Target, a plasmid stabilization system protein from Methanomicrobiaceae (possibly one domain of it): MAFRLSYSSSARHALKKIPREISLRLVSELKSLAEEKDPAFFLKNLHGFDNPPLYSLRIGRYRAVMSVLDDVMIIHVIEIGHRSSVYRRF

Starting binder, a nanobody: QVQLVESGGGLVQAEGSLRLSCLVSGDFSIIISMGWYRQAPGKQREFVARIVRGEGIEYADSVRGRFTISKDNSKKTLYLQMGSLQPEDTAVYYCRLRSDGDYWGQGTQVTVSS

Modelled complex:
């Protein structure tokens, strides 16, 4: 069954601030992934996060960092490709 | 700098079983597909099994019902469980990742004796 796609307030804010072409591609890709039986398979694991695992999707210079648990994909952060802000947040 | 490392090959008697592993590391954007191919001596490399985004799992007719592809998301490891092995399954087995590039491992030898 499809996953529910949920954006944090930080992620929603970022989608409004990043280039519109990138935000549209990210949203389109995330919606497509949410239709997969196992979205996490297709995503890169973020090193250092295994309980629970975090995953990333890169479009251009930006990445969306997410968790995939139960029937929900939660988009926590969208940022220019620098992993250190993720570690400060989690 | 994506790296694919296959393991689990070896010598096994006909009707035996083996499990191949493929560990994925390095930087890639997203997996479009991952799978297994094989090449027997003197033959062209051929498709065995793959998981494809948007399409699911696919097997070559020659292995359907005998081989099972699976994965461990936490370790980003792809598996091929091979059962009811026959001498014609003898080949070098390769892991393939299609992403922002097309990547292959170095292969693992599977030899099935009669």
């Amino acid at each position: 069954m499809a996953f529910r796609l949920s954006y944090s307030s930080s992620a929603r804010h970022a989608l409004k601030k990043i280039p519109r072409e990138i935000s549209l591609r990210l949203v389109s890709e995330l919606k497509s992934l949410a239709e997969e039986k196992d979205p996490a398979f297709f995503l890169k694991n973020l090193h250092g996060f295994d309980n629970p695992p975090l995953y990333s999707l890169r479009i251009g210079r930006y990445r969306a960092v997410m968790s995939v648990l139960d029937d929900v994909m939660i988009i926590h952060v969208i940022e220019i490709g620098h992993r250190s802000s993720v570690y400060r947040r989690f | 700098q994506v790296q694919l490392v296959e393991s689990g090959g070896g010598l096994v008697q006909a009707e035996g079983s083996l499990r191949l592993s493929c560990l994925v590391s390095g930087d890639f954007s997203i997996i479009i597909s991952m799978g297994w191919y094989r090449q027997a001596p003197g033959k062209q490399r051929e498709f065995v099994a793959r998981i494809v985004r948007g399409e699911g799992i696919e097997y070559a007719d020659s292995v359907r019902g005998r081989f099972t592809i699976s994965k461990d998301n936490s370790k980003k490891t792809l598996y091929l469980q091979m059962g009811s092995l026959q001498p014609e399954d003898t080949a070098v087995y390769y892991c393939r990742l299609r992403s922002d590039g097309d990547y292959w491992g170095q292969g693992t030898q599977v030899t099935v004796s009669s």

The site on the target spans helical residues (Glu29, Ser32, Leu33, Ala40, Phe41, Phe42), a strand (Tyr55 to Ile59) and loop residues (Glu36, Asp38, Leu43 to Asn45, His82). Numbering runs sequentially along each chain, without an antibody scheme.

Every structure and outcome here comes from computer prediction, not from an assay. Each variant is compared with the reference, the best design up to that point.

## Variant 1: I32N

Problem: What happens when the binder's Ile32, in CDR1, becomes a polar asparagine?

Solution: I32N ranks better and becomes the reference. Isoleucine only grazes the target's Phe42, asparagine makes no lasting contact, and the binder's Arg53 leaves the target's Leu33. These contacts do not explain the gain.

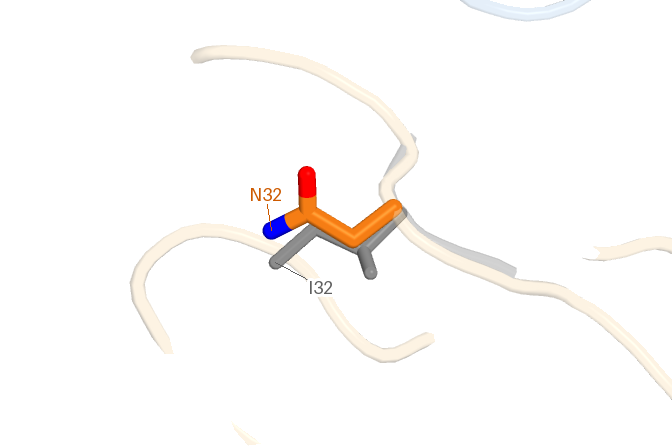
I32N, with the old side chain gray and the new one orange; target residues, blue in close-ups, are too distant to appear here. Throughout, dashed lines are the polar contacts of just the one model drawn; the discussion ignores those that don't recur across predictions.

## Variant 2: D100G

Problem: How does the binder fare when Asp100 in CDR3 becomes glycine?

Solution: D100G ranks about the same and is not kept. A salt bridge to the target's Arg58 disappears, as does the binder's Arg53 hydrogen bond to target Ser32. New CDR1 hydrogen bonds to the target's Lys44 and Arg58 may compensate.

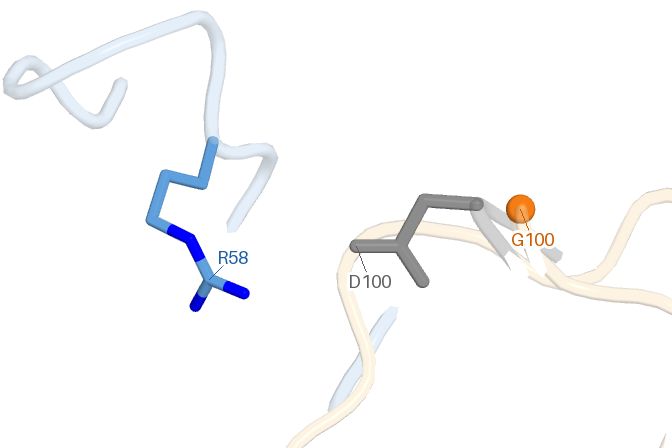
D100G beside the target's Arg58.

## Variant 3: M34L

Problem: Does it matter whether CDR1 position 34 holds methionine or leucine?

Solution: M34L is predicted to bind more tightly and joins I32N in the reference. Methionine only brushes the target's Phe41, whereas leucine rests against it. The branched, less flexible side chain probably fits the ring more snugly.

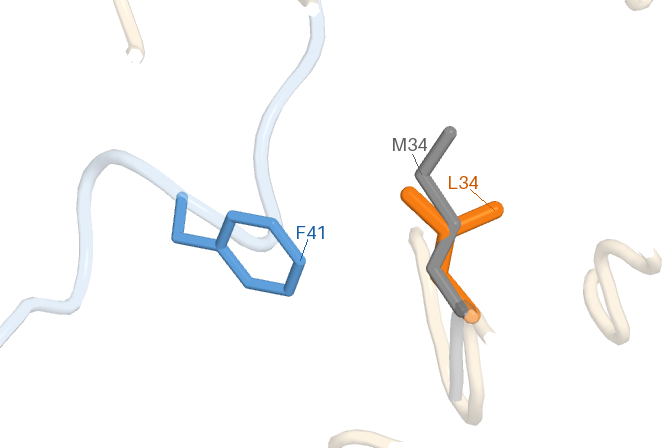
M34L beside the target's Phe41.

## Variant 4: R53Y

Problem: What follows when tyrosine replaces Arg53 in CDR2?

Solution: R53Y ranks worse. Tyrosine keeps the hydrogen bond to the target's Ser32 and adds contacts with Leu33 and Edge-side residue Glu36, but the salt bridge to Glu29 becomes a plain hydrogen bond. The extra contacts apparently cannot replace the charge pairing.

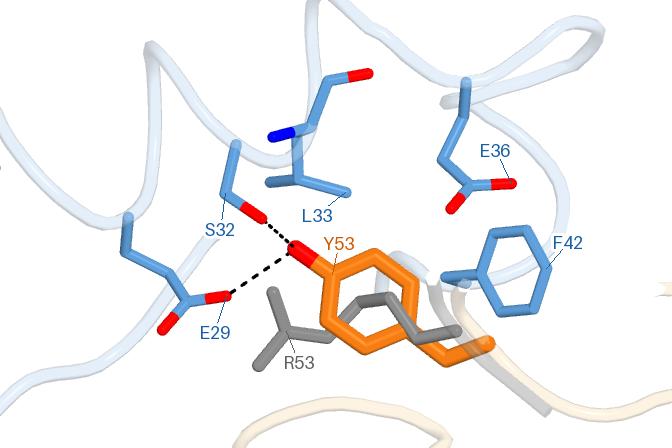
R53Y among the target's Glu29, Ser32, Leu33, Glu36 and Phe42.

## Variant 5: I31L

Problem: What does exchanging CDR1's Ile31 for its isomer, leucine, do?

Solution: Predicted binding is weaker with I31L. Both residues lie against the target's Phe41 and Phe42 and form a backbone hydrogen bond with Phe42. The contacts therefore leave the loss unexplained, though the different branching may matter.

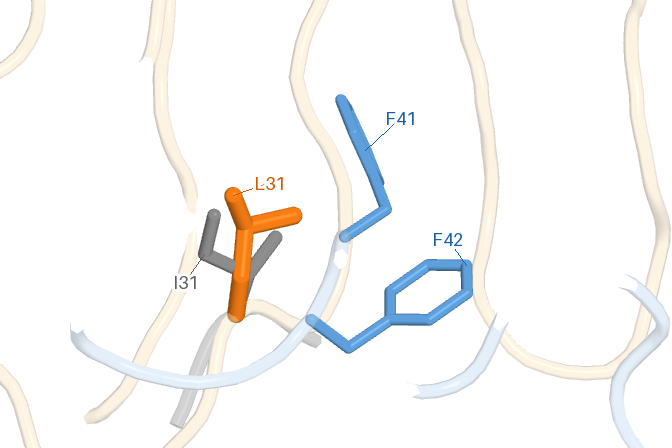
I31L beside the target's Phe41 and Phe42.

## Variant 6: I51F

Problem: How does an aromatic ring fare in place of Ile51 in CDR2?

Solution: I51F ranks worse. Isoleucine touches both Phe41 and Phe42 of the target, while phenylalanine keeps only Phe41. The binder's Ser29 also loses its backbone hydrogen bond with target Arg58, suggesting that the bulkier ring shifts the fit.

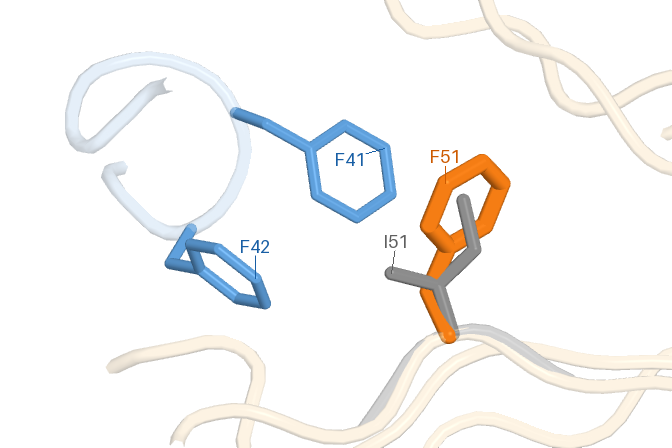
I51F beside the target's Phe41 and Phe42.

## Variant 7: I51L

Problem: And what about leucine at the same binder position?

Solution: I51L leaves the ranking essentially unchanged, so isoleucine stays. Leucine retains both target phenylalanines, and new contacts elsewhere with the target's Glu36 and Asn45 bring no clear gain. Either branched isomer seems to fit.

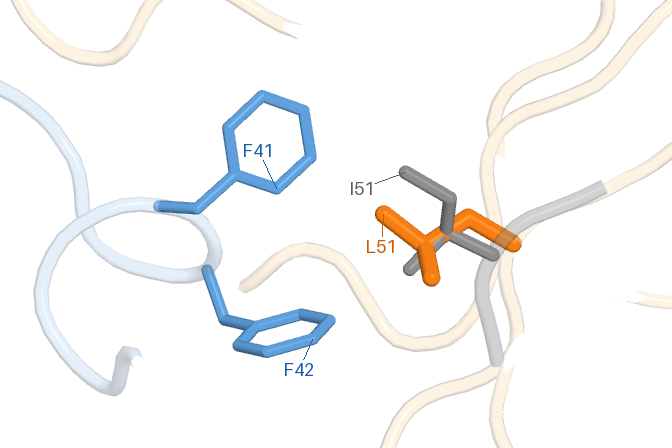
I51L beside the target's Phe41 and Phe42.

## Variant 8: S29P

Problem: What is the effect of a rigid proline replacing Ser29 in CDR1?

Solution: S29P ranks level with the reference and is set aside. Proline preserves the contact and backbone hydrogen bond with the target's Arg58, so the serine hydroxyl appears dispensable.

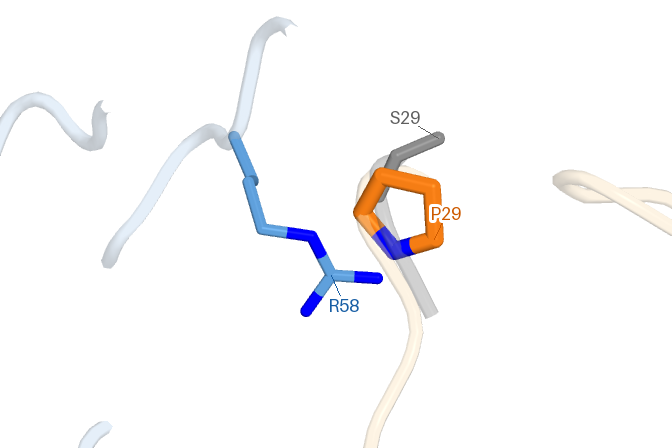
S29P beside the target's Arg58.

## Variant 9: D27E

Problem: What happens when CDR1's Asp27 grows by a carbon but keeps its charge?

Solution: D27E is predicted to bind more weakly. Aspartate forms salt bridges with the target's Lys44 and Arg58, while glutamate scarcely meets either. The longer side chain probably puts the charge out of position.

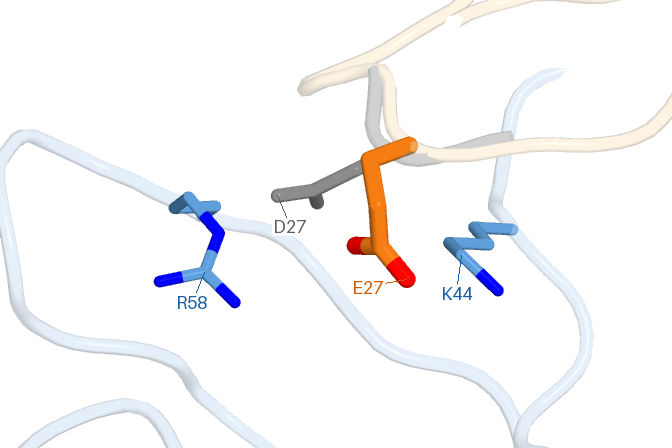
D27E with the target's Lys44 and Arg58.

## Variant 10: I31V

Problem: How does the smaller valine compare with the binder's Ile31?

Solution: I31V ranks worse. Valine keeps its contact and backbone hydrogen bond with the target's Phe42 but loses Phe41. It shares isoleucine's branching, yet seems too short to span both rings.

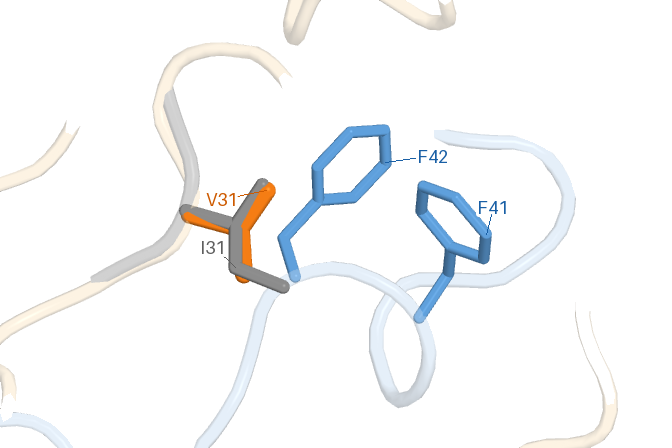
I31V beside the target's Phe41 and Phe42.

## Variant 11: R53F

Problem: What does phenylalanine do in place of the binder's Arg53?

Solution: Weaker binding is predicted for R53F. The ring touches the target's Ser32, Leu33, Glu36 and Phe42 but gives up the Glu29 salt bridge and Ser32 hydrogen bond. Together with R53Y, this suggests that positive charge matters more here than aromatic surface.

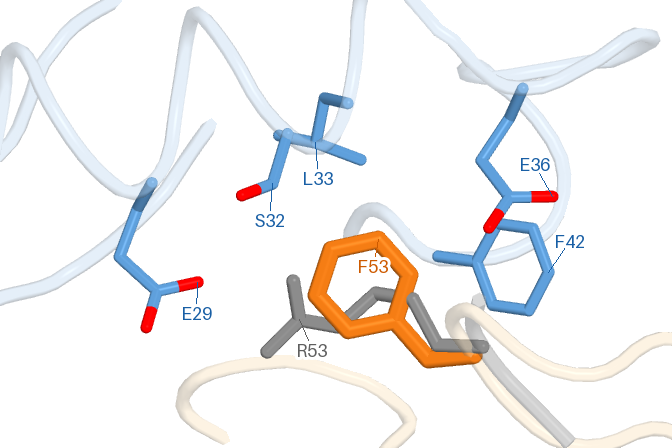
R53F among the target's Glu29, Ser32, Leu33, Glu36 and Phe42.

## Variant 12: F28M

Problem: What changes when a flexible methionine replaces Phe28 in CDR1?

Solution: F28M ranks far worse. Phenylalanine lies against the target's Leu43 and Lys44, whereas methionine only skims Lys44 and Arg58. The binder's Ser29 loses its backbone bond with target Arg58, and Ile31 leaves target Phe41, so the ring may brace the whole loop.

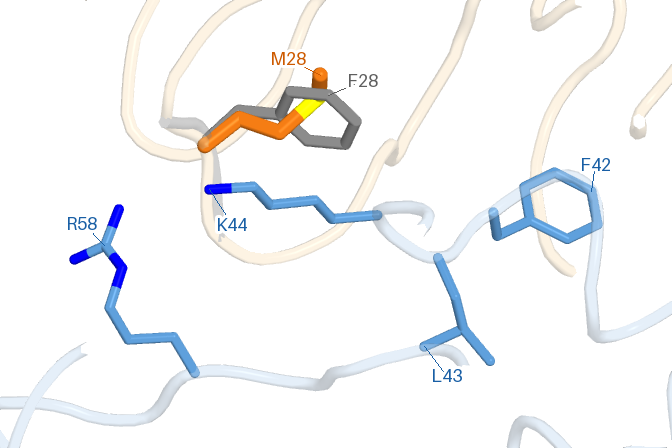
F28M with the target's Phe42, Leu43, Lys44 and Arg58.

## Variant 13: F28Y

Problem: And if the binder's Phe28 becomes tyrosine instead?

Solution: F28Y ranks about the same and is not adopted. Tyrosine loses the target's Leu43 but stays against Lys44, consistent with the ring being the important feature.

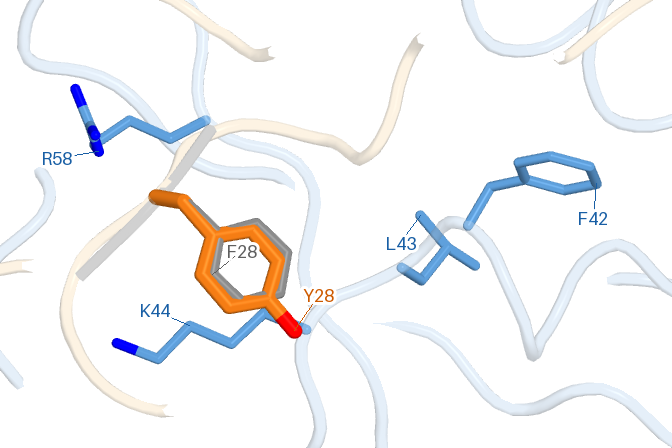
F28Y with the target's Phe42, Leu43, Lys44 and Arg58.

## Variant 14: S29W

Problem: How does the binder respond to a large tryptophan replacing Ser29?

Solution: S29W makes little difference to the ranking, and serine remains. Tryptophan keeps the interactions with the target's Arg58 and reaches Ile59 and Gly60. There seems to be room here, but filling it earns no clear gain.

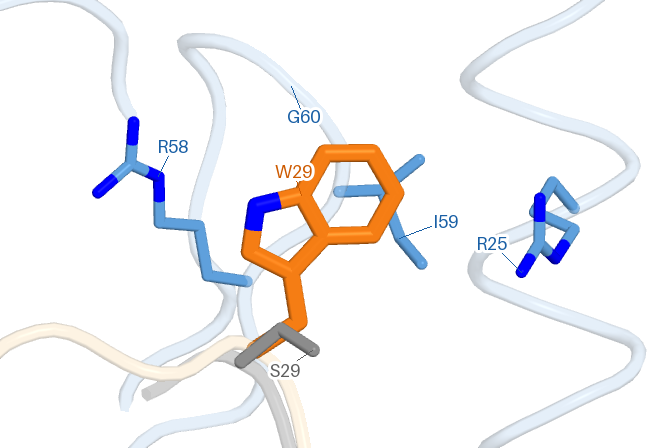
S29W with the target's Arg25, Arg58, Ile59 and Gly60.

## Variant 15: V52Y

Problem: What comes of changing Val52 in CDR2 to tyrosine?

Solution: V52Y ranks worse. Both residues make only glancing contact with the target's Phe42, so the interface offers no explanation. The larger ring might disturb CDR2 itself.

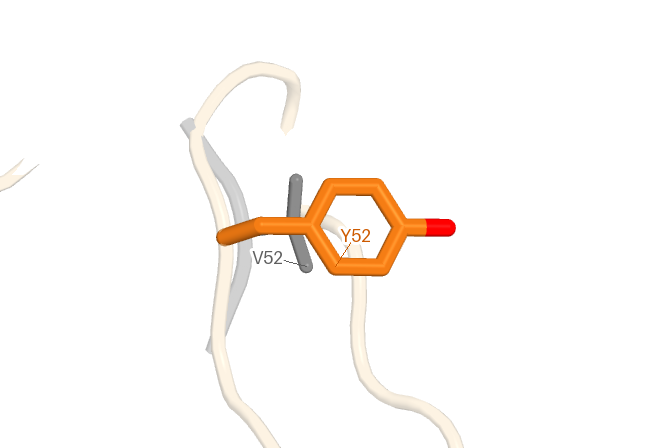
V52Y, with no target residue near enough to be drawn.

## Variant 16: I30L

Problem: How does leucine compare with isoleucine at CDR1 position 30?

Solution: I30L is expected to bind more weakly. Isoleucine nestles among the target's Leu33, Phe42 and Leu57, but leucine reaches only Leu57, and the binder's Ser29 loses its backbone bond with target Arg58. This hydrophobic patch appears sensitive to shape.

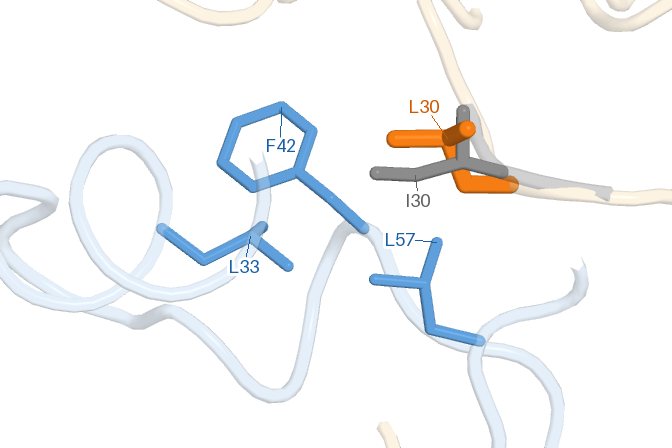
I30L among the target's Leu33, Phe42 and Leu57.

## Variant 17: I31Y

Problem: What happens with tyrosine in place of the binder's Ile31?

Solution: I31Y ranks far worse. Tyrosine holds the target's Phe42 but trades Phe41 for Leu43. Hydrogen bonds to the target's Arg58 and Asp38 vanish elsewhere, though one to Lys44 appears. With leucine and valine also ranking lower, this spot seems to select both size and shape.

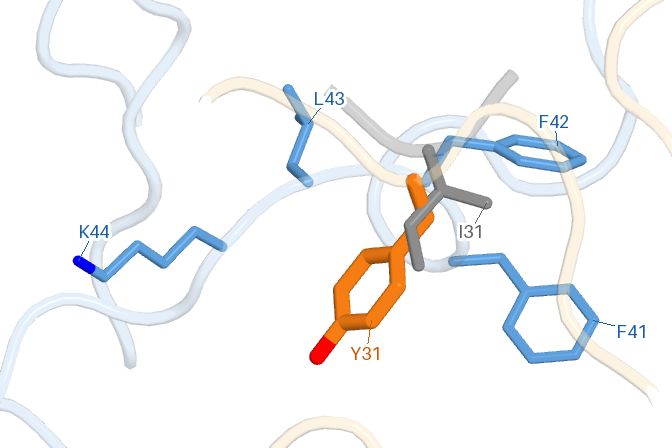
I31Y with the target's Phe41, Phe42, Leu43 and Lys44.

## Variant 18: S29R

Problem: What does a positively charged arginine do in place of the binder's Ser29?

Solution: S29R is predicted to bind more tightly and becomes the reference. Arginine stays against the target's Arg58, hydrogen bonds to its backbone and adds a salt bridge to the target's Glu29. Proline and tryptophan offered no such pairing, so it plausibly drives the gain, even though the binder's Asp27 loses its salt bridge to target Lys44.

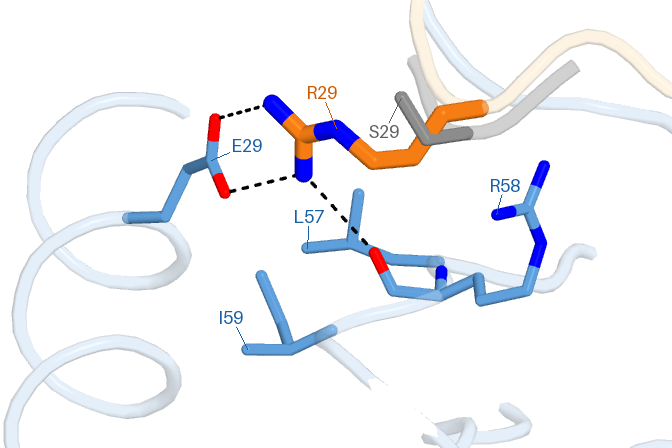
S29R with the target's Glu29, Leu57, Arg58 and Ile59.

## Variant 19: G26V

Problem: What is the effect of replacing Gly26 in CDR1 with valine?

Solution: G26V ranks far worse, and its placement on the target is too uncertain to read contacts from. Glycine hardly meets the target's Lys44, so its value may lie in allowing a backbone shape that valine resists.

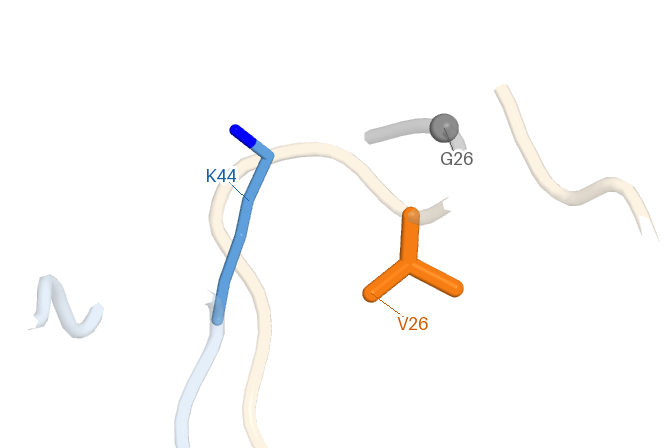
G26V laid onto the reference's pose, beside the target's Lys44.

## The resulting design

The best design carries S29R+I32N+M34L. It ranks far better than the start, and its interface is predicted with confidence.

Final sequence: QVQLVESGGGLVQAEGSLRLSCLVSGDFRIINSLGWYRQAPGKQREFVARIVRGEGIEYADSVRGRFTISKDNSKKTLYLQMGSLQPEDTAVYYCRLRSDGDYWGQGTQVTVSS

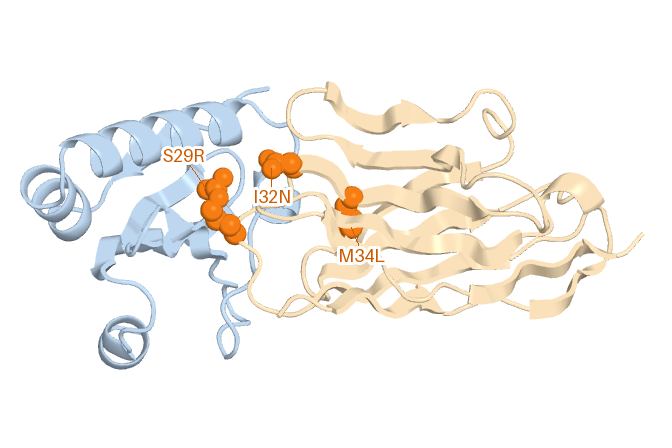
The final complex, target pale blue and binder pale orange, with the substituted side chains as orange spheres.

## What this target wants

The predictions favor branched hydrophobic side chains around the target's Phe41 and Phe42: isoleucine at binder positions 30 and 31, leucine at 34, and either at 51. They also favor an aromatic ring at binder position 28 against the target's Lys44, and arginines at 29 and 53 paired with the target's Glu29. The binder's framework residues Lys71, Asn73, Lys76 and Leu78 contact the target between Asp38 and Asn45, but their importance is untested.

Elsewhere in the binder, the predictions prefer glycine at 26, the short aspartate at 27 and asparagine at 32, while Asp100 appears dispensable. They argue against aromatic rings at 31 and 51 to 53, and against assuming that a conservative substitution is harmless: at 27, 30 and 31, even close chemical relatives rank worse.